# Exploring replacements in a minibinder for an HxlR family regulator

The target is a DNA-binding HxlR family transcriptional regulator from Catenuloplanes.

Target sequence: MTTQDAVDQLAASVFARHCTSRGILEDVAGKWGVLALAALNGGTYRFNALRRRVDGVSEKMLAQTLQALERDGLVRRDVQATIPPRVEYSLTPFGATVAGKVVELVELIQDEVDRRNVG

Starting binder: SLKETIEELIEMSKEVLKKEGLDKEYEFVGPVIVEKNGKLYAFIYFAKKSDPRKIPTIMLHFDTESLELLEFLTDLEKLVDYYNDFVEN

A model of the two together, with the target as the first chain:
């Protein structure tokens, strides 16, 4: 497969509204998906700890975001049936790869903003 | 006695579930007793009878002195966070 063939194939997939790759991209790049993945790159969180880390997200929106990311195979929801019970969120191996790219994007933006402030 | 109080709170919890239409689907799976500021509080948990893991998905929070129901939660994430916030603060 040539480099141009790979680009053409990607363009057909993510630009087609109903393809699986488009759905996952939308969940990752959605309003809260980027921030949830970036936070989880730092470790395992209970729901409220994650909500506090992602400033401005509502309880409803974070729950919907985590559910979508779990469905996509990016986030693991670990439930322990102790008394009291425990629920923790973390990245899957695939989720960690995606979150790494998200963090790189965030760093590029922050570096540019920092350069503007020095200057 | 504390044992008698906890037994009473369990029965009160079952009546709450009955009023909510949940009593036939859920069973008691245990209490947790927490001391805070010199007072004893009880957390009463229920799990679906059909769930082989018996994940506690219903929680009732009581003051053991007054027998007052302080909170009733049926959302797993919310009841986990509520308990942890209570014991940590």
């Amino acid at each position: 497969m040539t480099t141009q063939d790979a680009v053409d194939q990607l363009a057909a997939s993510v630009f087609a509204r109903h393809c699986t790759s488009r759905g996952i991209l939308e969940d990752v790049a959605g309003k809260w998906g980027v921030l949830a993945l970036a936070a989880l790159n730092g470790g395992t969180y209970r729901f409220n700890a994650l909500r506090r880390r992602v400033d401005g997200v509502s309880e409803k929106m974070l729950a919907q975001t985590l559910q979508a990311l779990e469905r996509d195979g990016l986030v693991r929801r670990d439930v322990q049936a102790t008394i009291p019970p425990r629920v923790e969120y973390s990245l899957t191996p695939f989720g960690a790869t995606v979150a790494g790219k998200v963090v790189e994007l965030v760093e590029l933006i922050q570096d540019e903003v920092d350069r503007r402030n020095v200057g | 006695s504390l044992k008698e109080t906890i037994e009473e709170l369990i029965e009160m919890s079952k009546e709450v579930l009955k009023k909510e239409g949940l009593d036939k689907e859920y069973e008691f799976v245990g209490p947790v007793i927490v001391e805070k500021n010199g007072k004893l509080y009880a957390f009463i948990y229920f799990a679906k009878k059909s769930d082989p893991r018996k994940i506690p998905t219903i929680m009732l929070h009581f003051d053991t002195e007054s027998l007052e129901l302080l909170e009733f939660l049926t959302d797993l994430e919310k009841l986990v966070d509520y308990y942890n916030d209570f014991v940590e603060n």

All structures here are modeled, so every effect on binding is a prediction rather than a measurement.

## Y45I, E77M and E88W

Q: The starting binder is the first parent. Its strand residue Y45 rests against target I83, P84 and P85, while E77 and E88, on its second helix, form salt bridges with target R77 and R46. What do Y45I, E77M and E88W do?

A: The variant ranks far worse and cannot be placed reliably on the target. Losing two charge pairs and an aromatic ring could explain this, though their shares are unknown.

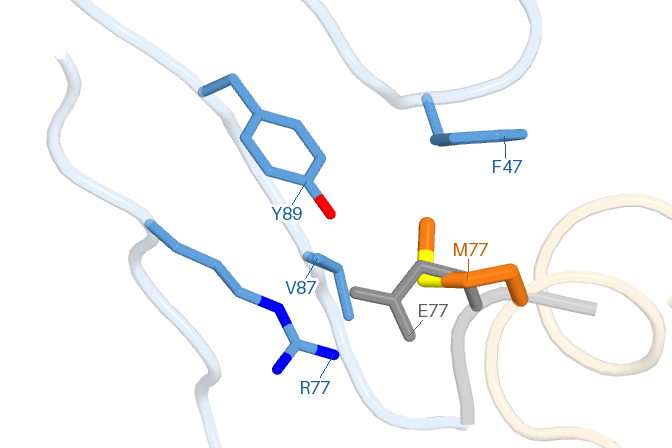
E77M is shown with the old side chain gray, the new one orange, and target F47, R77, V87 and Y89 blue. Only one of the repeated predictions is pictured each time, with dashes for its possible hydrogen bonds; a bond that most other predictions lack is treated as absent in the text.

## G30D, I55N and N84R

Q: Binder G30, in the first strand, grazes target I83, loop residue I55 meets target V79 and A81, and helical N84 hydrogen-bonds to target R46. How do G30D, I55N and N84R fare?

A: They come out far behind in the prediction, with no dependable binding position. Polar groups may suit the hydrophobic patch poorly, and arginine may repel target R46.

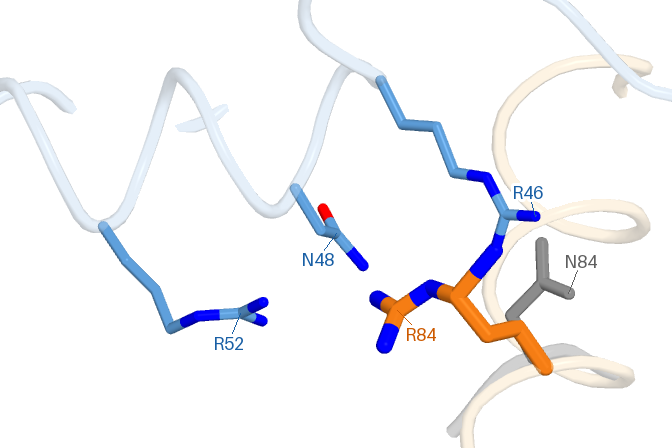
N84R appears with target R46, N48 and R52.

## V29Y and P56W

Q: Binder strand residue V29 touches target I83, and loop residue P56 lies against target A81 and P85. What follows from V29Y and P56W?

A: The predicted effect is strongly negative. The arrangement of the complex becomes uncertain, perhaps because the large rings crowd the target loop.

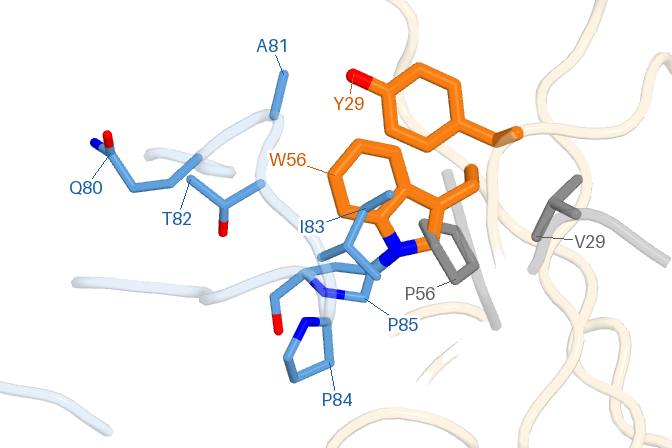
P56W and V29Y are shown beside target Q80 through P85.

## D81T and N84Y

Q: On the binder's second helix, D81 hydrogen-bonds to the backbone of target N48, and N84 to target R46. What happens with D81T and N84Y?

A: The ranking hardly moves, and the parent stays. T81 and Y84 touch the same partners without those hydrogen bonds, so packing may compensate for them.

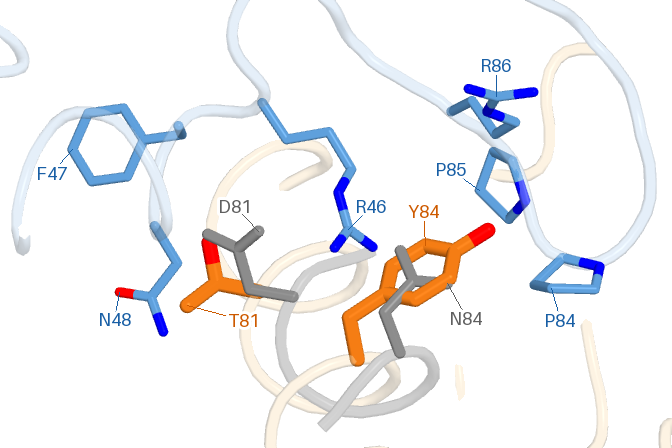
D81T and N84Y appear with target residues including R46, N48 and R86.

## V32K and L79F

Q: Binder strand residue V32 contacts target I83, and helical L79 contacts target P85. How do V32K and L79F compare with the parent?

A: They rank worse. F79 still meets P85, but K32 touches target P84 instead of I83. Binder P56 gains contact with I83, while binder D81 ends up near the similarly charged target E59. That repulsion, or lysine's charge beside a nonpolar loop, may be the cost.

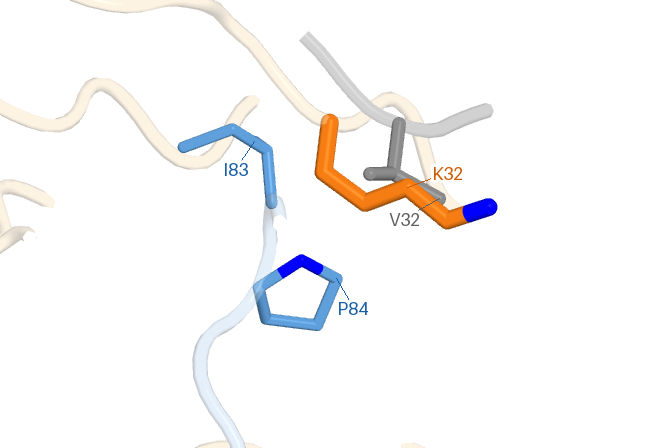
V32K is shown with target I83 and P84.

## G30L and D81V

Q: Binder G30 only brushes target I83, whereas D81 bonds to the backbone of target N48. What is the effect of G30L and D81V?

A: The pair is predicted to weaken binding greatly, and no trustworthy complex emerges. Similarly shaped threonine is tolerated at 81 alongside N84Y, so suspicion leans toward leucine's bulk at 30, without proof.

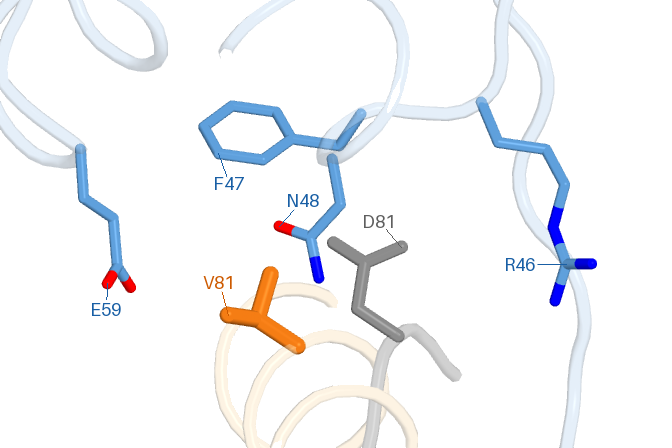
D81V appears with target R46, F47, N48 and E59.

## M12I, P31V and E71K

Q: Binder M12, in the first helix, and E71, in the fourth strand, lack lasting target contacts, while strand residue P31 skims target I83. What comes of M12I, P31V and E71K?

A: The predicted effect is about neutral, so none is kept. Binder P56 gains contact with I83, but the new side chains remain peripheral, which probably explains the tolerance.

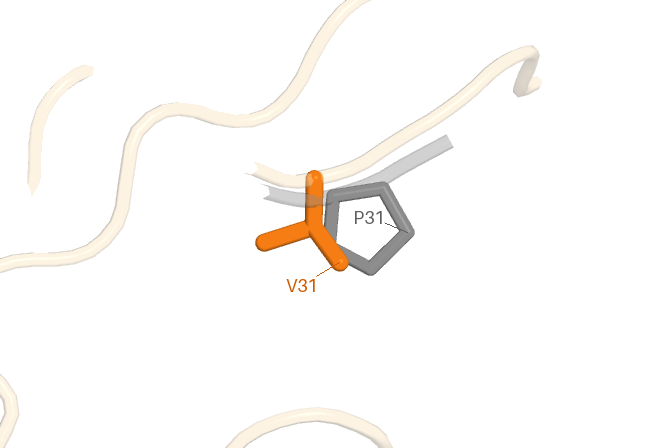
P31V is shown with no target residue near enough to draw.

## S1P and K78L

Q: S1, at the binder's tip, has no regular target partner, and helical K78 scarcely reaches target E59. Where do S1P and K78L rank?

A: About level with the parent, which is retained. P1 and L78 engage the target just as little, so there seems little to gain or lose in this parent.

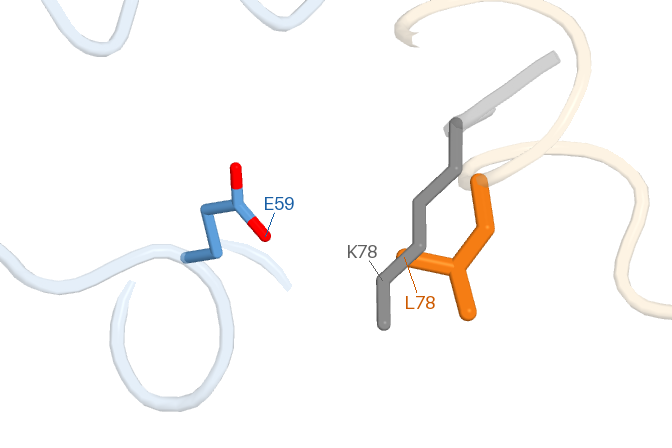
K78L appears beside target E59.

## Y45R and R53M

Q: Binder Y45 covers target I83, P84 and P85, and loop residue R53 hydrogen-bonds to the backbone of target V79. What do Y45R and R53M bring?

A: The variant falls far behind in the prediction, and its placement is unreliable. Arginine is plausibly a poor substitute for a ring against prolines, and methionine's side chain cannot donate the hydrogen bond.

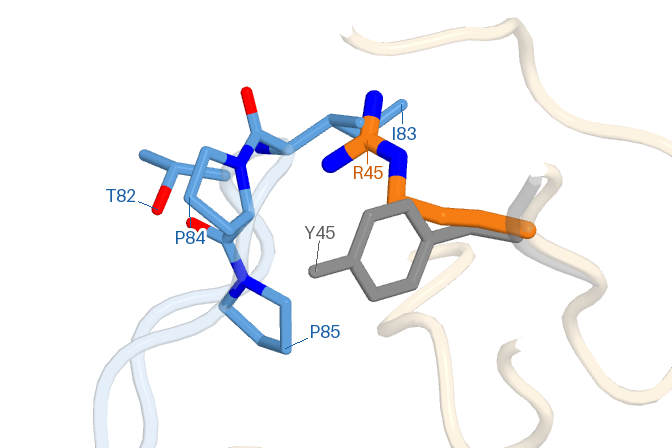
Y45R, laid onto the parent's pose, is shown with target T82 through P85.

## V80A and N84S

Q: Binder V80 sits against target P85 and R86, and N84, one helical turn along, bonds to target R46. What happens with V80A and N84S?

A: The variant ranks better and becomes the parent. A80 keeps both contacts, while S84 touches R46 and hydrogen-bonds to R86. The smaller pair may let the helix settle more snugly, although neither replacement is tested alone.

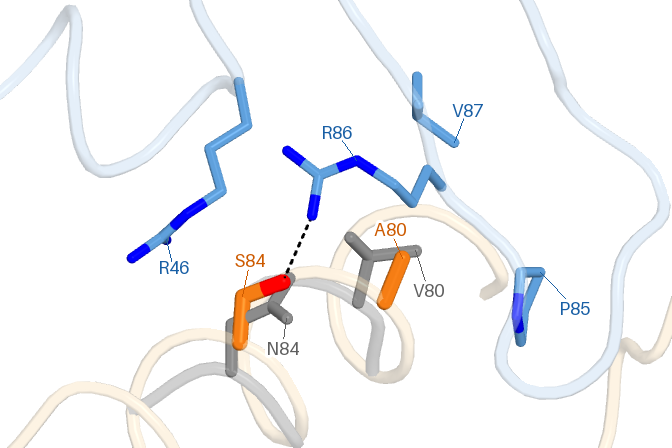
V80A and N84S appear with target R46, P85, R86 and V87.

## R53V, Y83V and D85Q

Q: In this parent, R53 bonds to target V79 and helical Y83 leans on target P84. Binder D85 forms salt bridges with target R46 and R52 and a hydrogen bond with N48. How do R53V, Y83V and D85Q fare?

A: They rank far worse, leaving the binding geometry unresolved. Removing the acid and shrinking the ring are both credible causes, as is losing the bond from position 53.

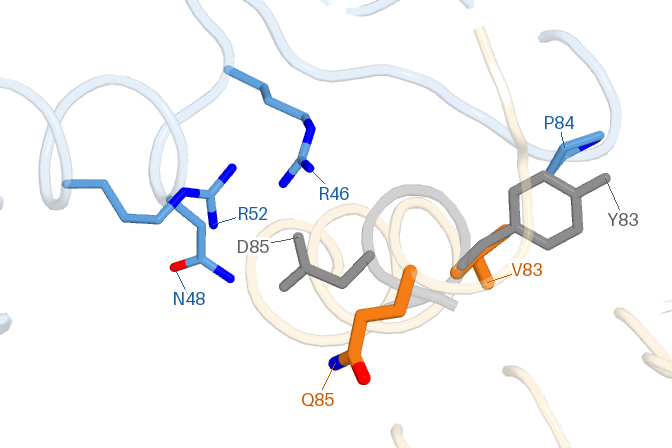
D85Q and Y83V, laid onto the parent's pose, appear with target R46, N48, R52 and P84.

## I55Y and D81Q

Q: Binder I55 touches target V79 and A81, while D81 now pairs with target R46 as well as bonding to the N48 backbone. What follows from I55Y and D81Q?

A: Binding is predicted to weaken sharply, and the model finds no convincing fit. Tyrosine may be too large for the loop site, and neutral glutamine cannot preserve the salt bridge.

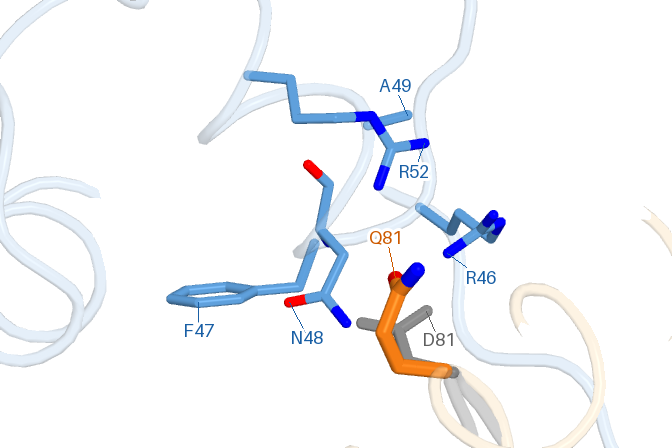
D81Q, laid onto the parent's pose, is shown with target R46 through A49 and R52.

## R53I and E77A

Q: Binder R53 bonds to the backbone of target V79. Binder E77 pairs with target R77, hydrogen-bonds to Y89 and also touches F47 and V87. What do R53I and E77A do?

A: The predicted effect is negative. I53 merely grazes target A81, and A77 hardly reaches target R77, V87 and Y89. Binder D81 gains a bond to the backbone of target F47, apparently too little to offset the lost interactions.

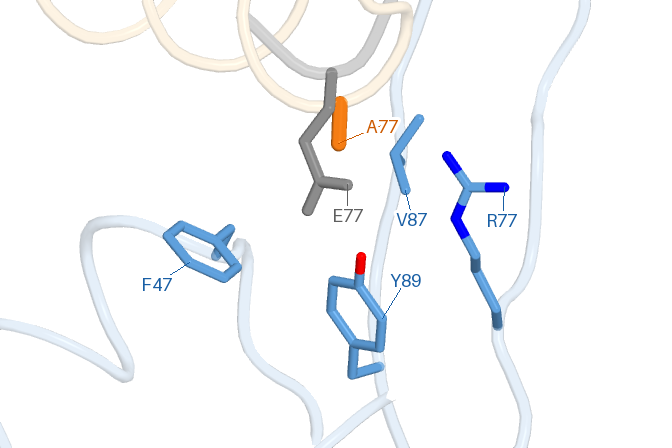
E77A appears with target F47, R77, V87 and Y89.

## Y45W, R53V and L76M

Q: Binder Y45 lies along target I83 through P85, R53 bonds to target V79, and helical L76 nestles among target V79, P85 and V87. Where do Y45W, R53V and L76M rank?

A: Far worse than the parent, with no reliable docking arrangement. Every variant replacing Y45 fares badly, hinting that tyrosine's shape matters, but each carries other replacements too.

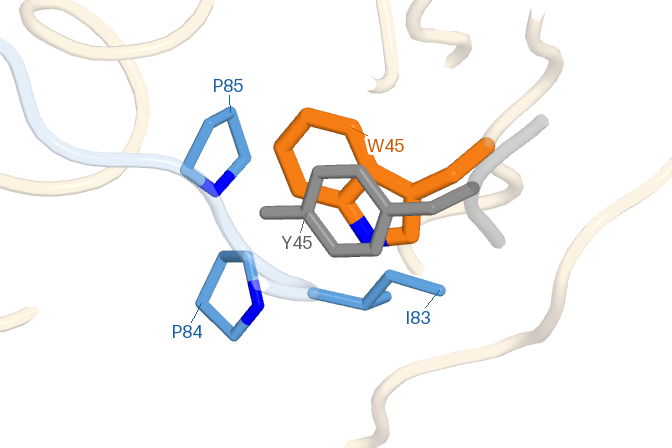
Y45W is shown with target I83, P84 and P85.

## L76V, Y83Q and S84Q

Q: Along the binder's second helix, L76 meets target V79, P85 and V87, Y83 meets target P84, and S84 meets target R46 and R86. What comes of L76V, Y83Q and S84Q?

A: The variant comes out far behind in the prediction. V76 retains only P85, Q83 still touches P84, and Q84 bonds to R46 instead of R86. Binder V32 loses target P84, Y45 loses P85, and D85 loses its salt bridge to R46, suggesting that the wider interface loosens.

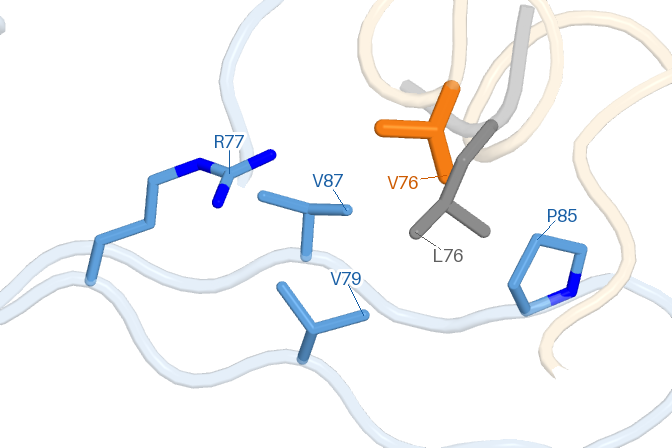
L76V appears with target R77, V79, P85 and V87.

## I55L, L76I and Y83F

Q: Binder I55 contacts target V79 and A81, L76 contacts target V79, P85 and V87, and Y83 contacts target P84. What is the effect of I55L, L76I and Y83F?

A: Together they are predicted to strengthen binding, and all pass into the new parent. L55 and F83 keep their partners, while I76 retains only P85. These contacts do not explain the gain, though a subtly better hydrophobic fit is possible.

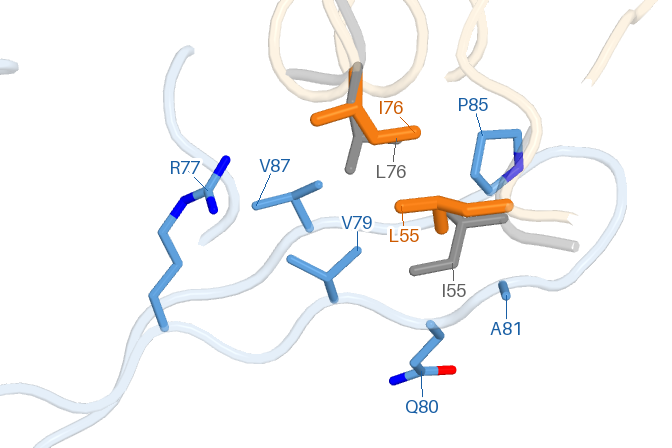
L76I and I55L appear with target residues including V79, A81, P85 and V87.

## D81Q and S84N

Q: Binder D81 pairs with target R46 and bonds to the backbones of target F47 and N48, while binder S84 touches R46. How do D81Q and S84N fare?

A: They rank far worse, so the parent stands. N84 still touches R46, and Q81 meets F47 and N48 but makes none of aspartate's polar bonds. Binder E77 also loses packing against target F47 and Y89, and binder K78 loses a salt bridge to target E59. D81 may help anchor this version of the helix, even though the starting binder tolerates D81T with N84Y.

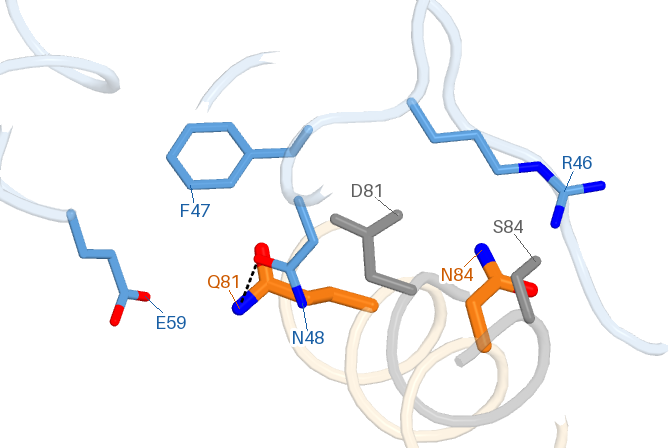
D81Q and S84N are shown with target R46, F47, N48 and E59.

## The final design and what the target wants

The best design carries I55L, L76I, V80A, Y83F and N84S. It ranks far better than the start, and its interface is predicted with confidence.

Final binder: SLKETIEELIEMSKEVLKKEGLDKEYEFVGPVIVEKNGKLYAFIYFAKKSDPRKLPTIMLHFDTESLELLEFLTDIEKLADYFSDFVEN

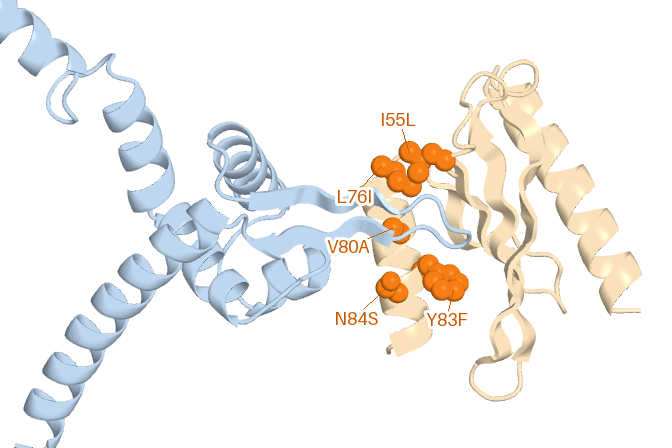
The whole complex shows the target in pale blue and the binder in pale orange, with side chains that differ from the start as orange spheres.

The predictions favor a nonpolar cradle around target V79 and the loop from A81 to P85. Binder V29, V32, L55, P56, I76 and L79 supply aliphatic surfaces, and Y45 and F83 set rings against the target's prolines. Small side chains at binder 80 and 84 are favored as a pair.

Beside this cradle, the models favor acids on the second helix: binder E77 for target R77 and Y89, D81 for target R46 and the F47 and N48 backbones, D85 for target R46 and R52, and E88 for target R46. Binder K78 adds a salt bridge to target E59.

The predictions argue against neutralizing those acids, particularly once they form salt bridges, putting charged or polar groups into the cradle, replacing Y45, or adding much bulk at binder 29, 30, 55 and 56. Because every variant combines replacements, these single-position preferences remain inferences.